A minibinder against a bacterial polymer-forming cytoskeletal protein

The target was a polymer-forming cytoskeletal protein from bacteria, or possibly one domain of it.

Target sequence: MARRQVSEHPTFLQVSPRTVLSPGTAISGKLSFNLPVKIDSRFKGEVKSSELLVVGPNAEVEARISARHLQIEGSLVGTVHVSGWVEILPGGRFRGEIEAGKLRVYPGGVFEGRGDVVREEAAFPG

Its site comprised strand residues I27 to F33, flanked by loop residues between R18 and A26 on one side and by N34 and L35 on the other. It offered backbone for hydrogen bonding, nonpolar side chains for packing, and positive charges at R18 and K30.

Starting sequence of the 74-residue binder: GEELELEVELIEDGKKQVMELHIPLAPDQKPEEFRLPLGIDPKEMKIKIKFAKTSSGKTYRATVNEKGELVVLN

Predicted complex (target, then binder):
Amino acid sequence: MARRQVSEHPTFLQVSPRTVLSPGTAISGKLSFNLPVKIDSRFKGEVKSSELLVVGPNAEVEARISARHLQIEGSLVGTVHVSGWVEILPGGRFRGEIEAGKLRVYPGGVFEGRGDVVREEAAFPG
Amino acid sequence: GEELELEVELIEDGKKQVMELHIPLAPDQKPEEFRLPLGIDPKEMKIKIKFAKTSSGKTYRATVNEKGELVVLN
């Protein structure tokens, strides 16, 4: 029962996110999730998640995002509020504003804009 | 152009996911050609499609097939 804590960083990715929106279709709307999900299409609108949200490598997302954790492997433009981790992986690109508990930009990731790390009382910064 | 408007609920263990979707349709696209992979096994989650309609008001039935794809019924 301890598999959720294999490691504190990219091993969040071992969670199999649900909901893959197909590439090539432009979708707009409002998404509300309470489980780990992945968006891998063009999407415009709002996304709220109480869990992990993954912007997949084929995604082009323009959105206002609220999530617990956010992982960016593709293109994201917008305003992001994340209580935990934001990770920008190799190939991931973000433009806009981020407020997060932690922000990590891996080599090959691109962050353009403003980022504020929200201080947490339980922070082990690192 | 015309859009397909859908509201989809996915429910597991009392947790609800809600997707309000607007998807542009090509002028000659037939409704039965529409497929949206949700990436979710319908045997593992309850899937409710509350509405499927075009922006012009034409109503369609929709369901999720055994592959987990949202499809429009004719």
């Amino acid at each position: 029962m301890a598999r959720r804590q294999v490691s504190e960083h990219p091993t969040f990715l071992q969670v199999s996110p649900r909901t893959v929106l197909s590439p090539g279709t432009a979708i707009s709307g409002k998404l509300s999730f309470n489980l780990p999900v992945k968006i891998d299409s063009r999407f415009k609108g709002e996304v709220k998640s109480s869990e992990l949200l993954v912007v997949g490598p084929n995604a082009e997302v323009e959105a206002r995002i609220s999530a617990r954790h956010l992982q960016i492997e593709g293109s994201l433009v917008g305003t992001v509020h994340v209580s935990g981790w934001v990770e920008i992986l190799p190939g991931g690109r973000f433009r806009g504003e981020i407020e997060a508990g932690k922000l990590r930009v891996y080599p090959g990731g691109v962050f353009e804009g403003r980022g504020d790390v929200v201080r947490e009382e339980a922070a082990f910064p690192g | 152009g015309e859009e397909l408007e859908l509201e989809v609920e996915l429910i597991e263990d009392g947790k609800k996911q809600v997707m309000e979707l607007h998807i542009p349709l090509a002028p000659d696209q037939k409704p039965e050609e529409f497929r949206l992979p949700l990436g979710i096994d319908p045997k593992e989650m309850k899937i409710k499609i509350k509405f499927a309609k075009t922006s012009s008001g034409k109503t369609y039935r929709a369901t999720v097939n055994e592959k987990g794809e949202l499809v429009v019924l004719n």

The binder's second strand paired with the target, the backbones of V18, E20 and H22 bonding to those of target S32, K30 and S28. Between and beside them, binder M19 lay against target L31 and F33, and binder L21 and I23 against target I27. All structures and binding effects described here were predicted by computation, and none was measured. Each variant was made from the best design so far and compared with it; edits always refer to the binder.

1. E12R + E20Q replaced two glutamates: E12, which formed a salt bridge with target R18, and E20, whose backbone paired with target K30. The combination was predicted to destabilize the complex and was dropped. Q20 preserved the backbone bond and binder L36 gained contact with target I27, but R12 put a positive charge near target R18. Repulsion was a likely cause, although neither edit was tested alone.

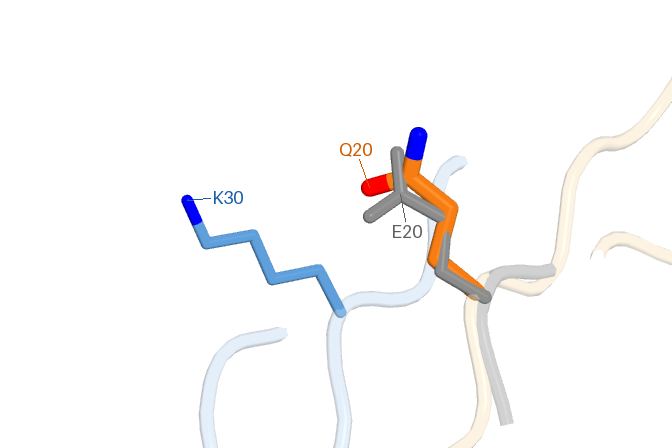
E20Q beside target K30, with the old side chain in gray, the new one in orange and the target in blue. Here and below, any dashes link polar atoms that lie close in one sampled model; the text counts only contacts that most of the models share.

2. E20T changed only the glutamate paired with target K30. Predicted affinity fell sharply, and the starting design stayed in place. The variant could not be positioned reliably on the target, leaving no new contacts to interpret. A long, acidic side chain may have suited the neighboring lysine better than a short, branched one, but the backbone bond alone did not explain such sensitivity.

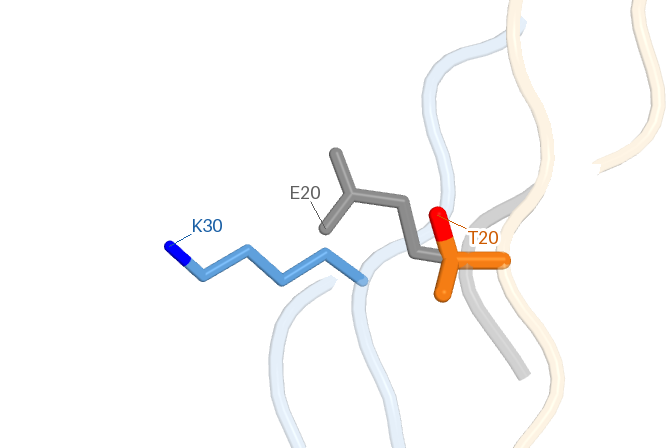
E20T with target K30, the variant laid onto the earlier design's pose.

3. E12Y exchanged the salt-bridge partner of target R18 for tyrosine. The edit was computed to be favorable and was carried forward. Y12 rested against target R18 and L35, while binder L36 reached target I27 and binder L38 formed a backbone hydrogen bond with target L21. An aromatic ring can lie along both arginine and leucine, and this broader contact probably outweighed the lost charge pair.

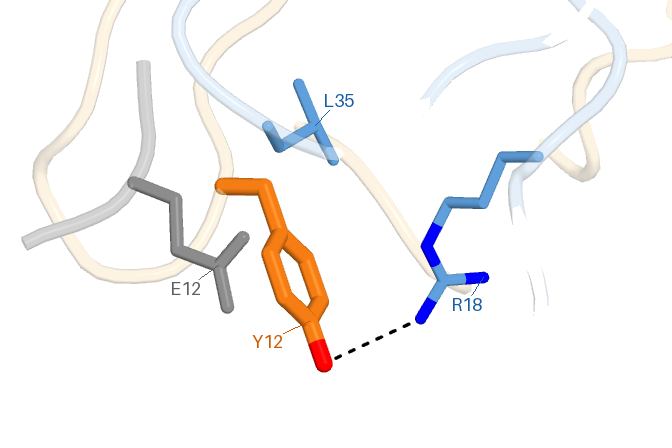
E12Y with target R18 and L35.

4. L21K put lysine in place of the binder leucine that touched target I27. By the model, this variant was far less likely to bind, and it was discarded. No dependable arrangement of the complex emerged. The likely difficulty was the cost of stripping water from a charged group to place it against a nonpolar patch.

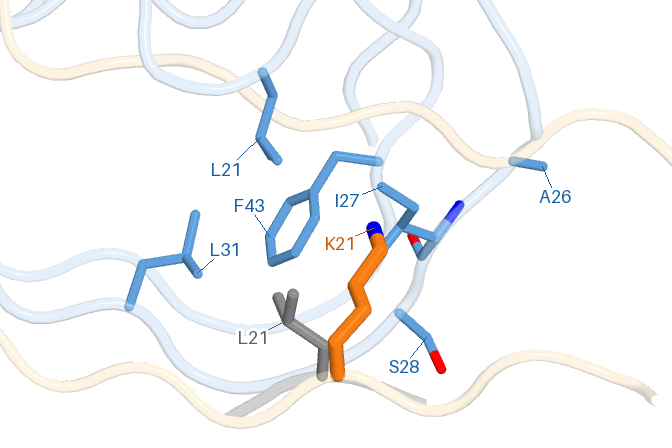
L21K overlaid on the earlier design's pose, among target L21, A26, I27, S28, L31 and F43.

5. K15S + V18Y altered a lysine that lay against target N34 and a valine whose backbone paired with target S32. The change was predicted to be neutral and was not adopted. S15 hydrogen-bonded to target N34, and Y18 maintained the pairing. Binder Q17 and G39 lost hydrogen bonds to target L35 and S22, respectively, and binder E20 lost its packing against target K30. Gains and losses may have roughly cancelled.

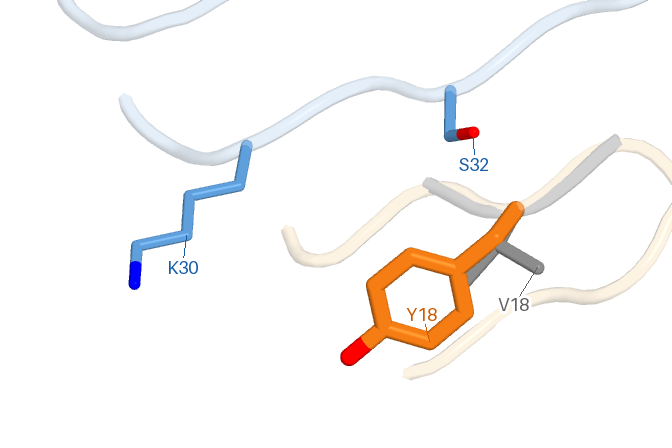
V18Y with target K30 and S32.

6. M45W enlarged a binder loop residue that leaned on target R18. It was predicted to be deleterious, so methionine stayed. W45 touched both R18 and L35 of the target, but binder Q17 lost its packing on target N34 and its hydrogen bonds to the backbone of N34 and L35. The bulky indole seemed to gain its contact at the expense of a more useful polar arrangement.

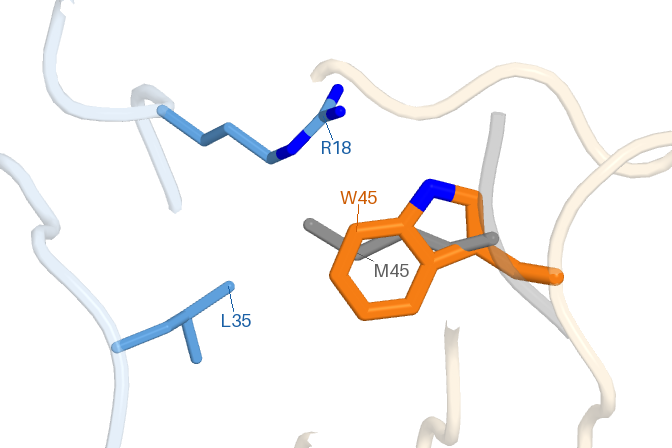
M45W with target R18 and L35.

7. L36Y + M45Q replaced a third-strand leucine in contact with target I27 and the methionine beside target R18. Predicted affinity fell, and neither edit was kept. Y36 covered target T25 as well as I27, whereas Q45 made no lasting contact. Binder Q17 gained a hydrogen bond to target N34, but binder K16 lost its own, and binder E20 no longer lay against target K30. These losses may have outweighed the gains, with either edit responsible.

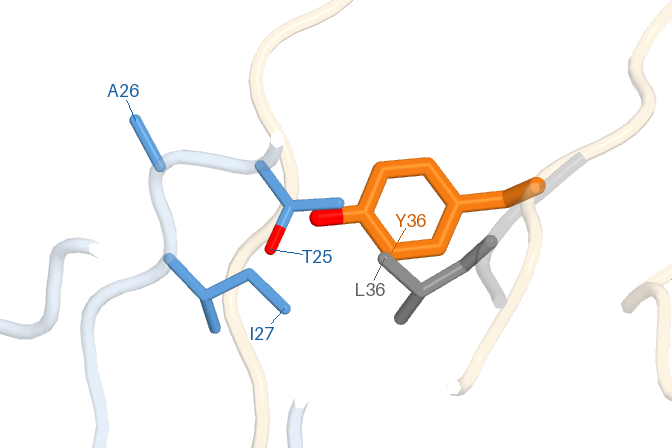
L36Y with target T25, A26 and I27.

8. M45Y + K46D changed the same methionine next to target R18, along with a fourth-strand lysine that had no persistent target contact. The pair was predicted to stabilize the complex and joined E12Y in the best design so far. Y45 only grazed target R18 and L35, D46 found no regular partner, and binder G39 lost its hydrogen bond to target S22. The contacts did not explain the gain, which could not be assigned to either edit.

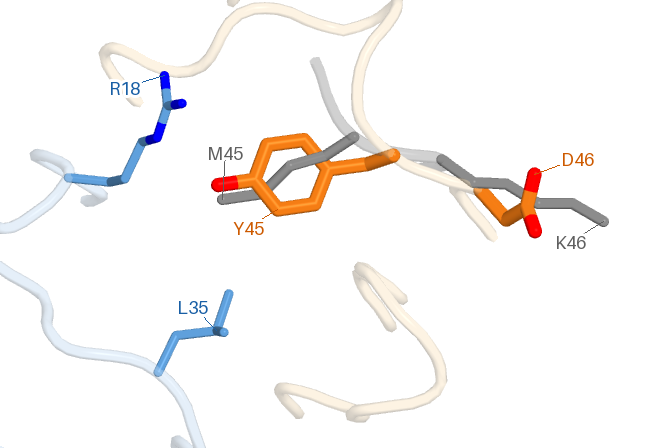
M45Y + K46D with target R18 and L35.

9. K15R + K16Y replaced adjacent lysines, the first touching target N34 and L35, the second hydrogen-bonded through its backbone to target N34. The variant was computed to be unfavorable and was set aside. R15 formed a salt bridge with target E51, Y16 spread over target S32 to N34, and binder Y12 gained packing on target R18. Binder Q17, however, traded its bonds to the target backbone at N34 and L35 for contact with target T19. As with M45W, disturbing Q17 may have cost more than the additions returned.

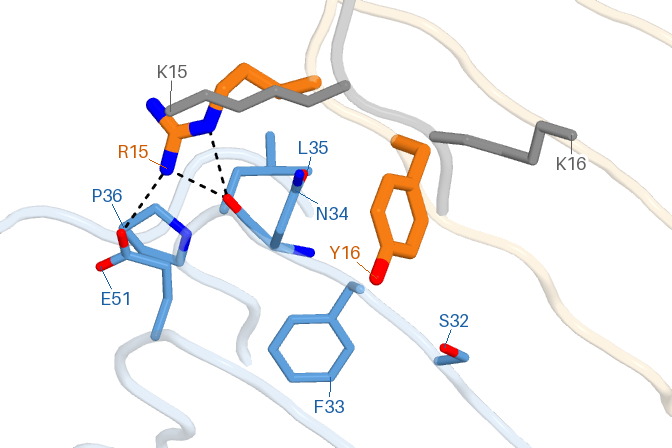
K15R + K16Y with target S32, F33, N34, L35, P36 and E51.

10. Q17R substituted the glutamine that nestled against target F33, N34 and L35 and bonded to the backbone there. The edit was predicted to be strongly deleterious and was rejected. The model gave no trustworthy placement for the binder. Glutamine's amide both donates and accepts hydrogen bonds, and the longer, charged arginine side chain, which only donates, probably could not reproduce that fit.

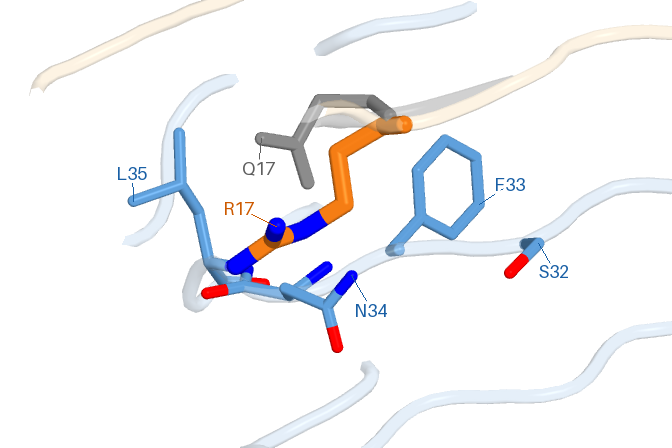
Q17R superimposed on the earlier design's pose, with target S32, F33, N34 and L35.

11. I40R changed a loop isoleucine that lightly brushed target T19 and V20. A large fall in predicted affinity followed, and isoleucine was retained. R40 pressed against target R18, bringing like charges together. This echoed E12R and, as a single edit, gave clearer grounds for inferring repulsion near that arginine.

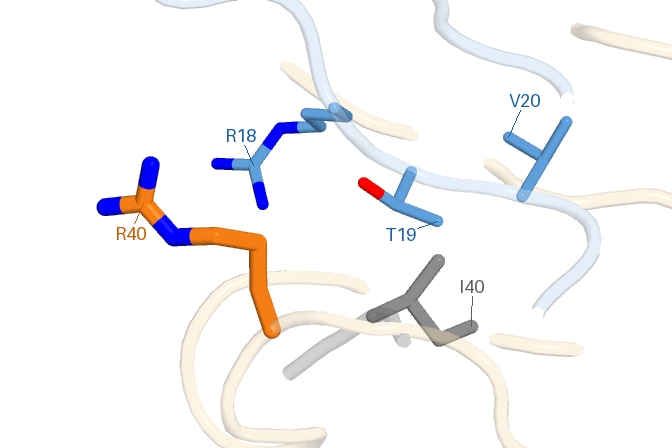
I40R with target R18, T19 and V20.

12. L21H placed histidine at the binder position facing target I27. It was computed to be highly unfavorable and was not carried forward. As with lysine, the bound arrangement was too uncertain to read. Because histidine is mostly uncharged at neutral pH, the result suggested that polarity or a rigid ring was enough to spoil the fit.

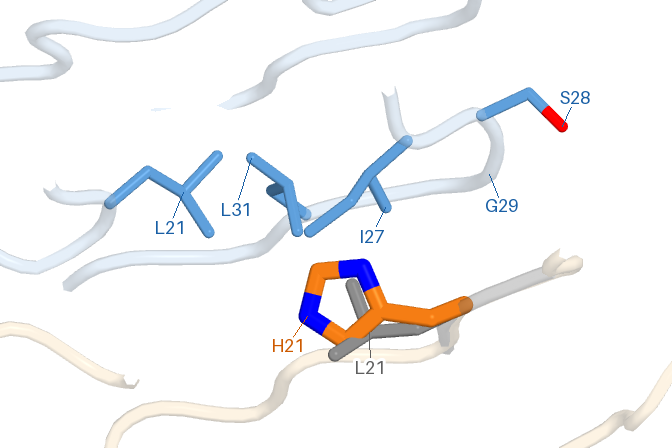
L21H with target L21, I27, S28, G29 and L31.

13. L21M + H22R altered that leucine against target I27 and the histidine whose backbone paired with target S28. Predicted affinity rose, making this the best design so far. Both contacts persisted, binder M19 gained contact with target L21, and binder Y12 packed against and hydrogen-bonded to target R18. Unlike lysine or histidine, methionine is nonpolar, and its flexibility may have let neighbors settle, although the edits' contributions were not separated here.

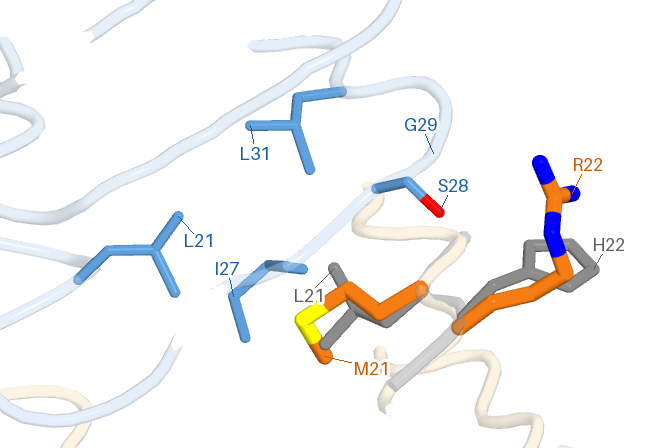
L21M + H22R with target L21, I27, S28, G29 and L31.

14. K15T + G39L replaced the lysine on target N34 and L35 and a loop glycine whose backbone bonded to target S22. Together they were predicted to destabilize the complex greatly, and both were dropped. T15 touched only target N34, and L39 met target T19 instead of S22. Binder P37 lost its backbone bond to target S22, while binder M19 and L36 left target L21 and I27, respectively. Since K15S had been tolerated in another pair, the loss of glycine's backbone freedom was the likelier, though unproven, cause.

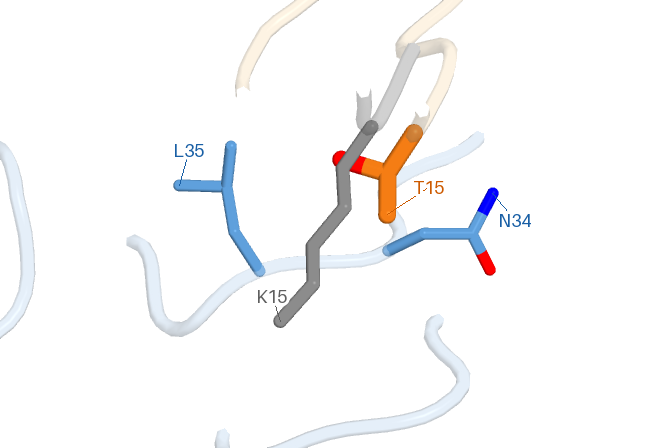
K15T with target N34 and L35.

15. Y12E + R22H restored two starting residues, removing the tyrosine on target R18 and L35 and the arginine paired with target S28. This variant was less likely to bind, by the model, so Y12 and R22 remained. E12 recovered its salt bridge to target R18, and H22 kept the pairing with added backbone bonding to target S28. The result agreed with the earlier advantage of tyrosine, though R22H may also have contributed.

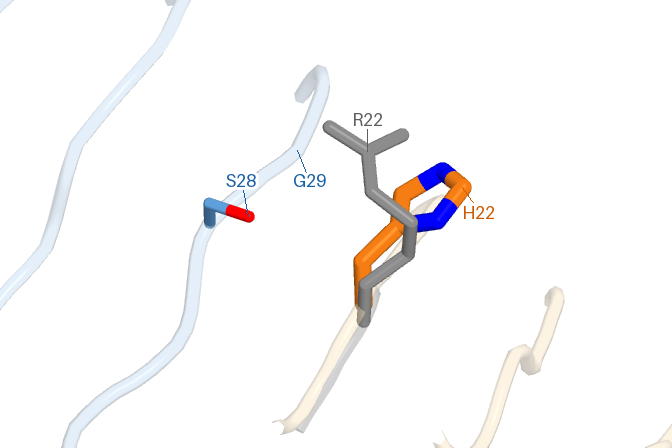
R22H with target S28 and G29.

16. R22A + L38K shortened the arginine paired with target S28 and changed a loop leucine whose backbone bonded to target L21. Predicted affinity dropped steeply, and the variant was discarded. A22 held its pairing, but the backbone of K38 bonded to target S22 instead. Binder P37 and G39 lost their bonds to that serine, and binder I40 left target V20. The pattern pointed to a disturbed loop, without isolating L38K.

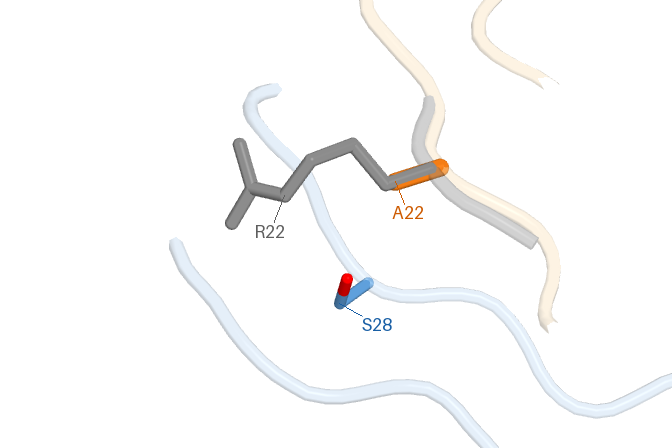
R22A with target S28.

The best design overall was variant 13, carrying E12Y + L21M + H22R + M45Y + K46D. Its predicted binding was far better than that of the starting design, and its interface was modelled with confidence.

Final sequence: GEELELEVELIYDGKKQVMEMRIPLAPDQKPEEFRLPLGIDPKEYDIKIKFAKTSSGKTYRATVNEKGELVVLN

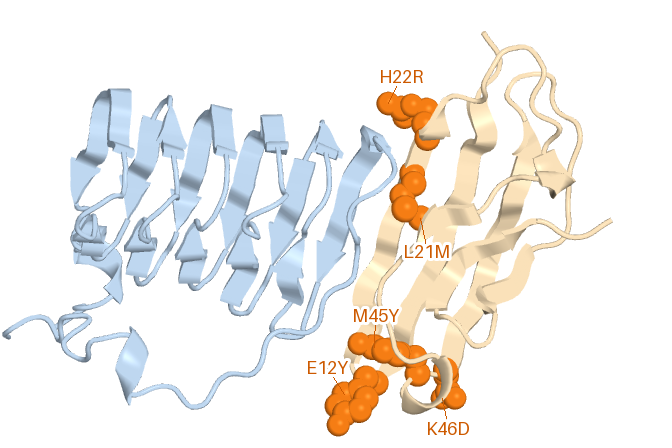
The whole final complex, with the target in pale blue, the binder in pale orange and side chains that differ from the start as orange spheres.

The predictions favored a binder strand paired through positions 18, 20 and 22 with target S32, K30 and S28, and nonpolar side chains at binder positions 19, 21 and 23 covering target L21, I27, L31 and F33. Binder position 21 accepted leucine or methionine, and position 20 did much better with glutamate than with threonine. At one end, the model preferred binder Q17 bonded to the backbone of target N34 and L35, with binder Y12 spanning target R18 and L35. Alongside, it favored an unchanged binder segment from P37 to I40, following target V20 to S22. In the final model, binder E44 supplied a salt bridge to target R18; binder Y45 and D46 were supported only as a pair.

The predictions argued against positive charge near target R18, polar side chains at binder position 21, and edits that displaced binder Q17 or the loop beside target S22. Added contacts did not compensate in the variants that lost Q17's hold on the backbone of both target N34 and L35.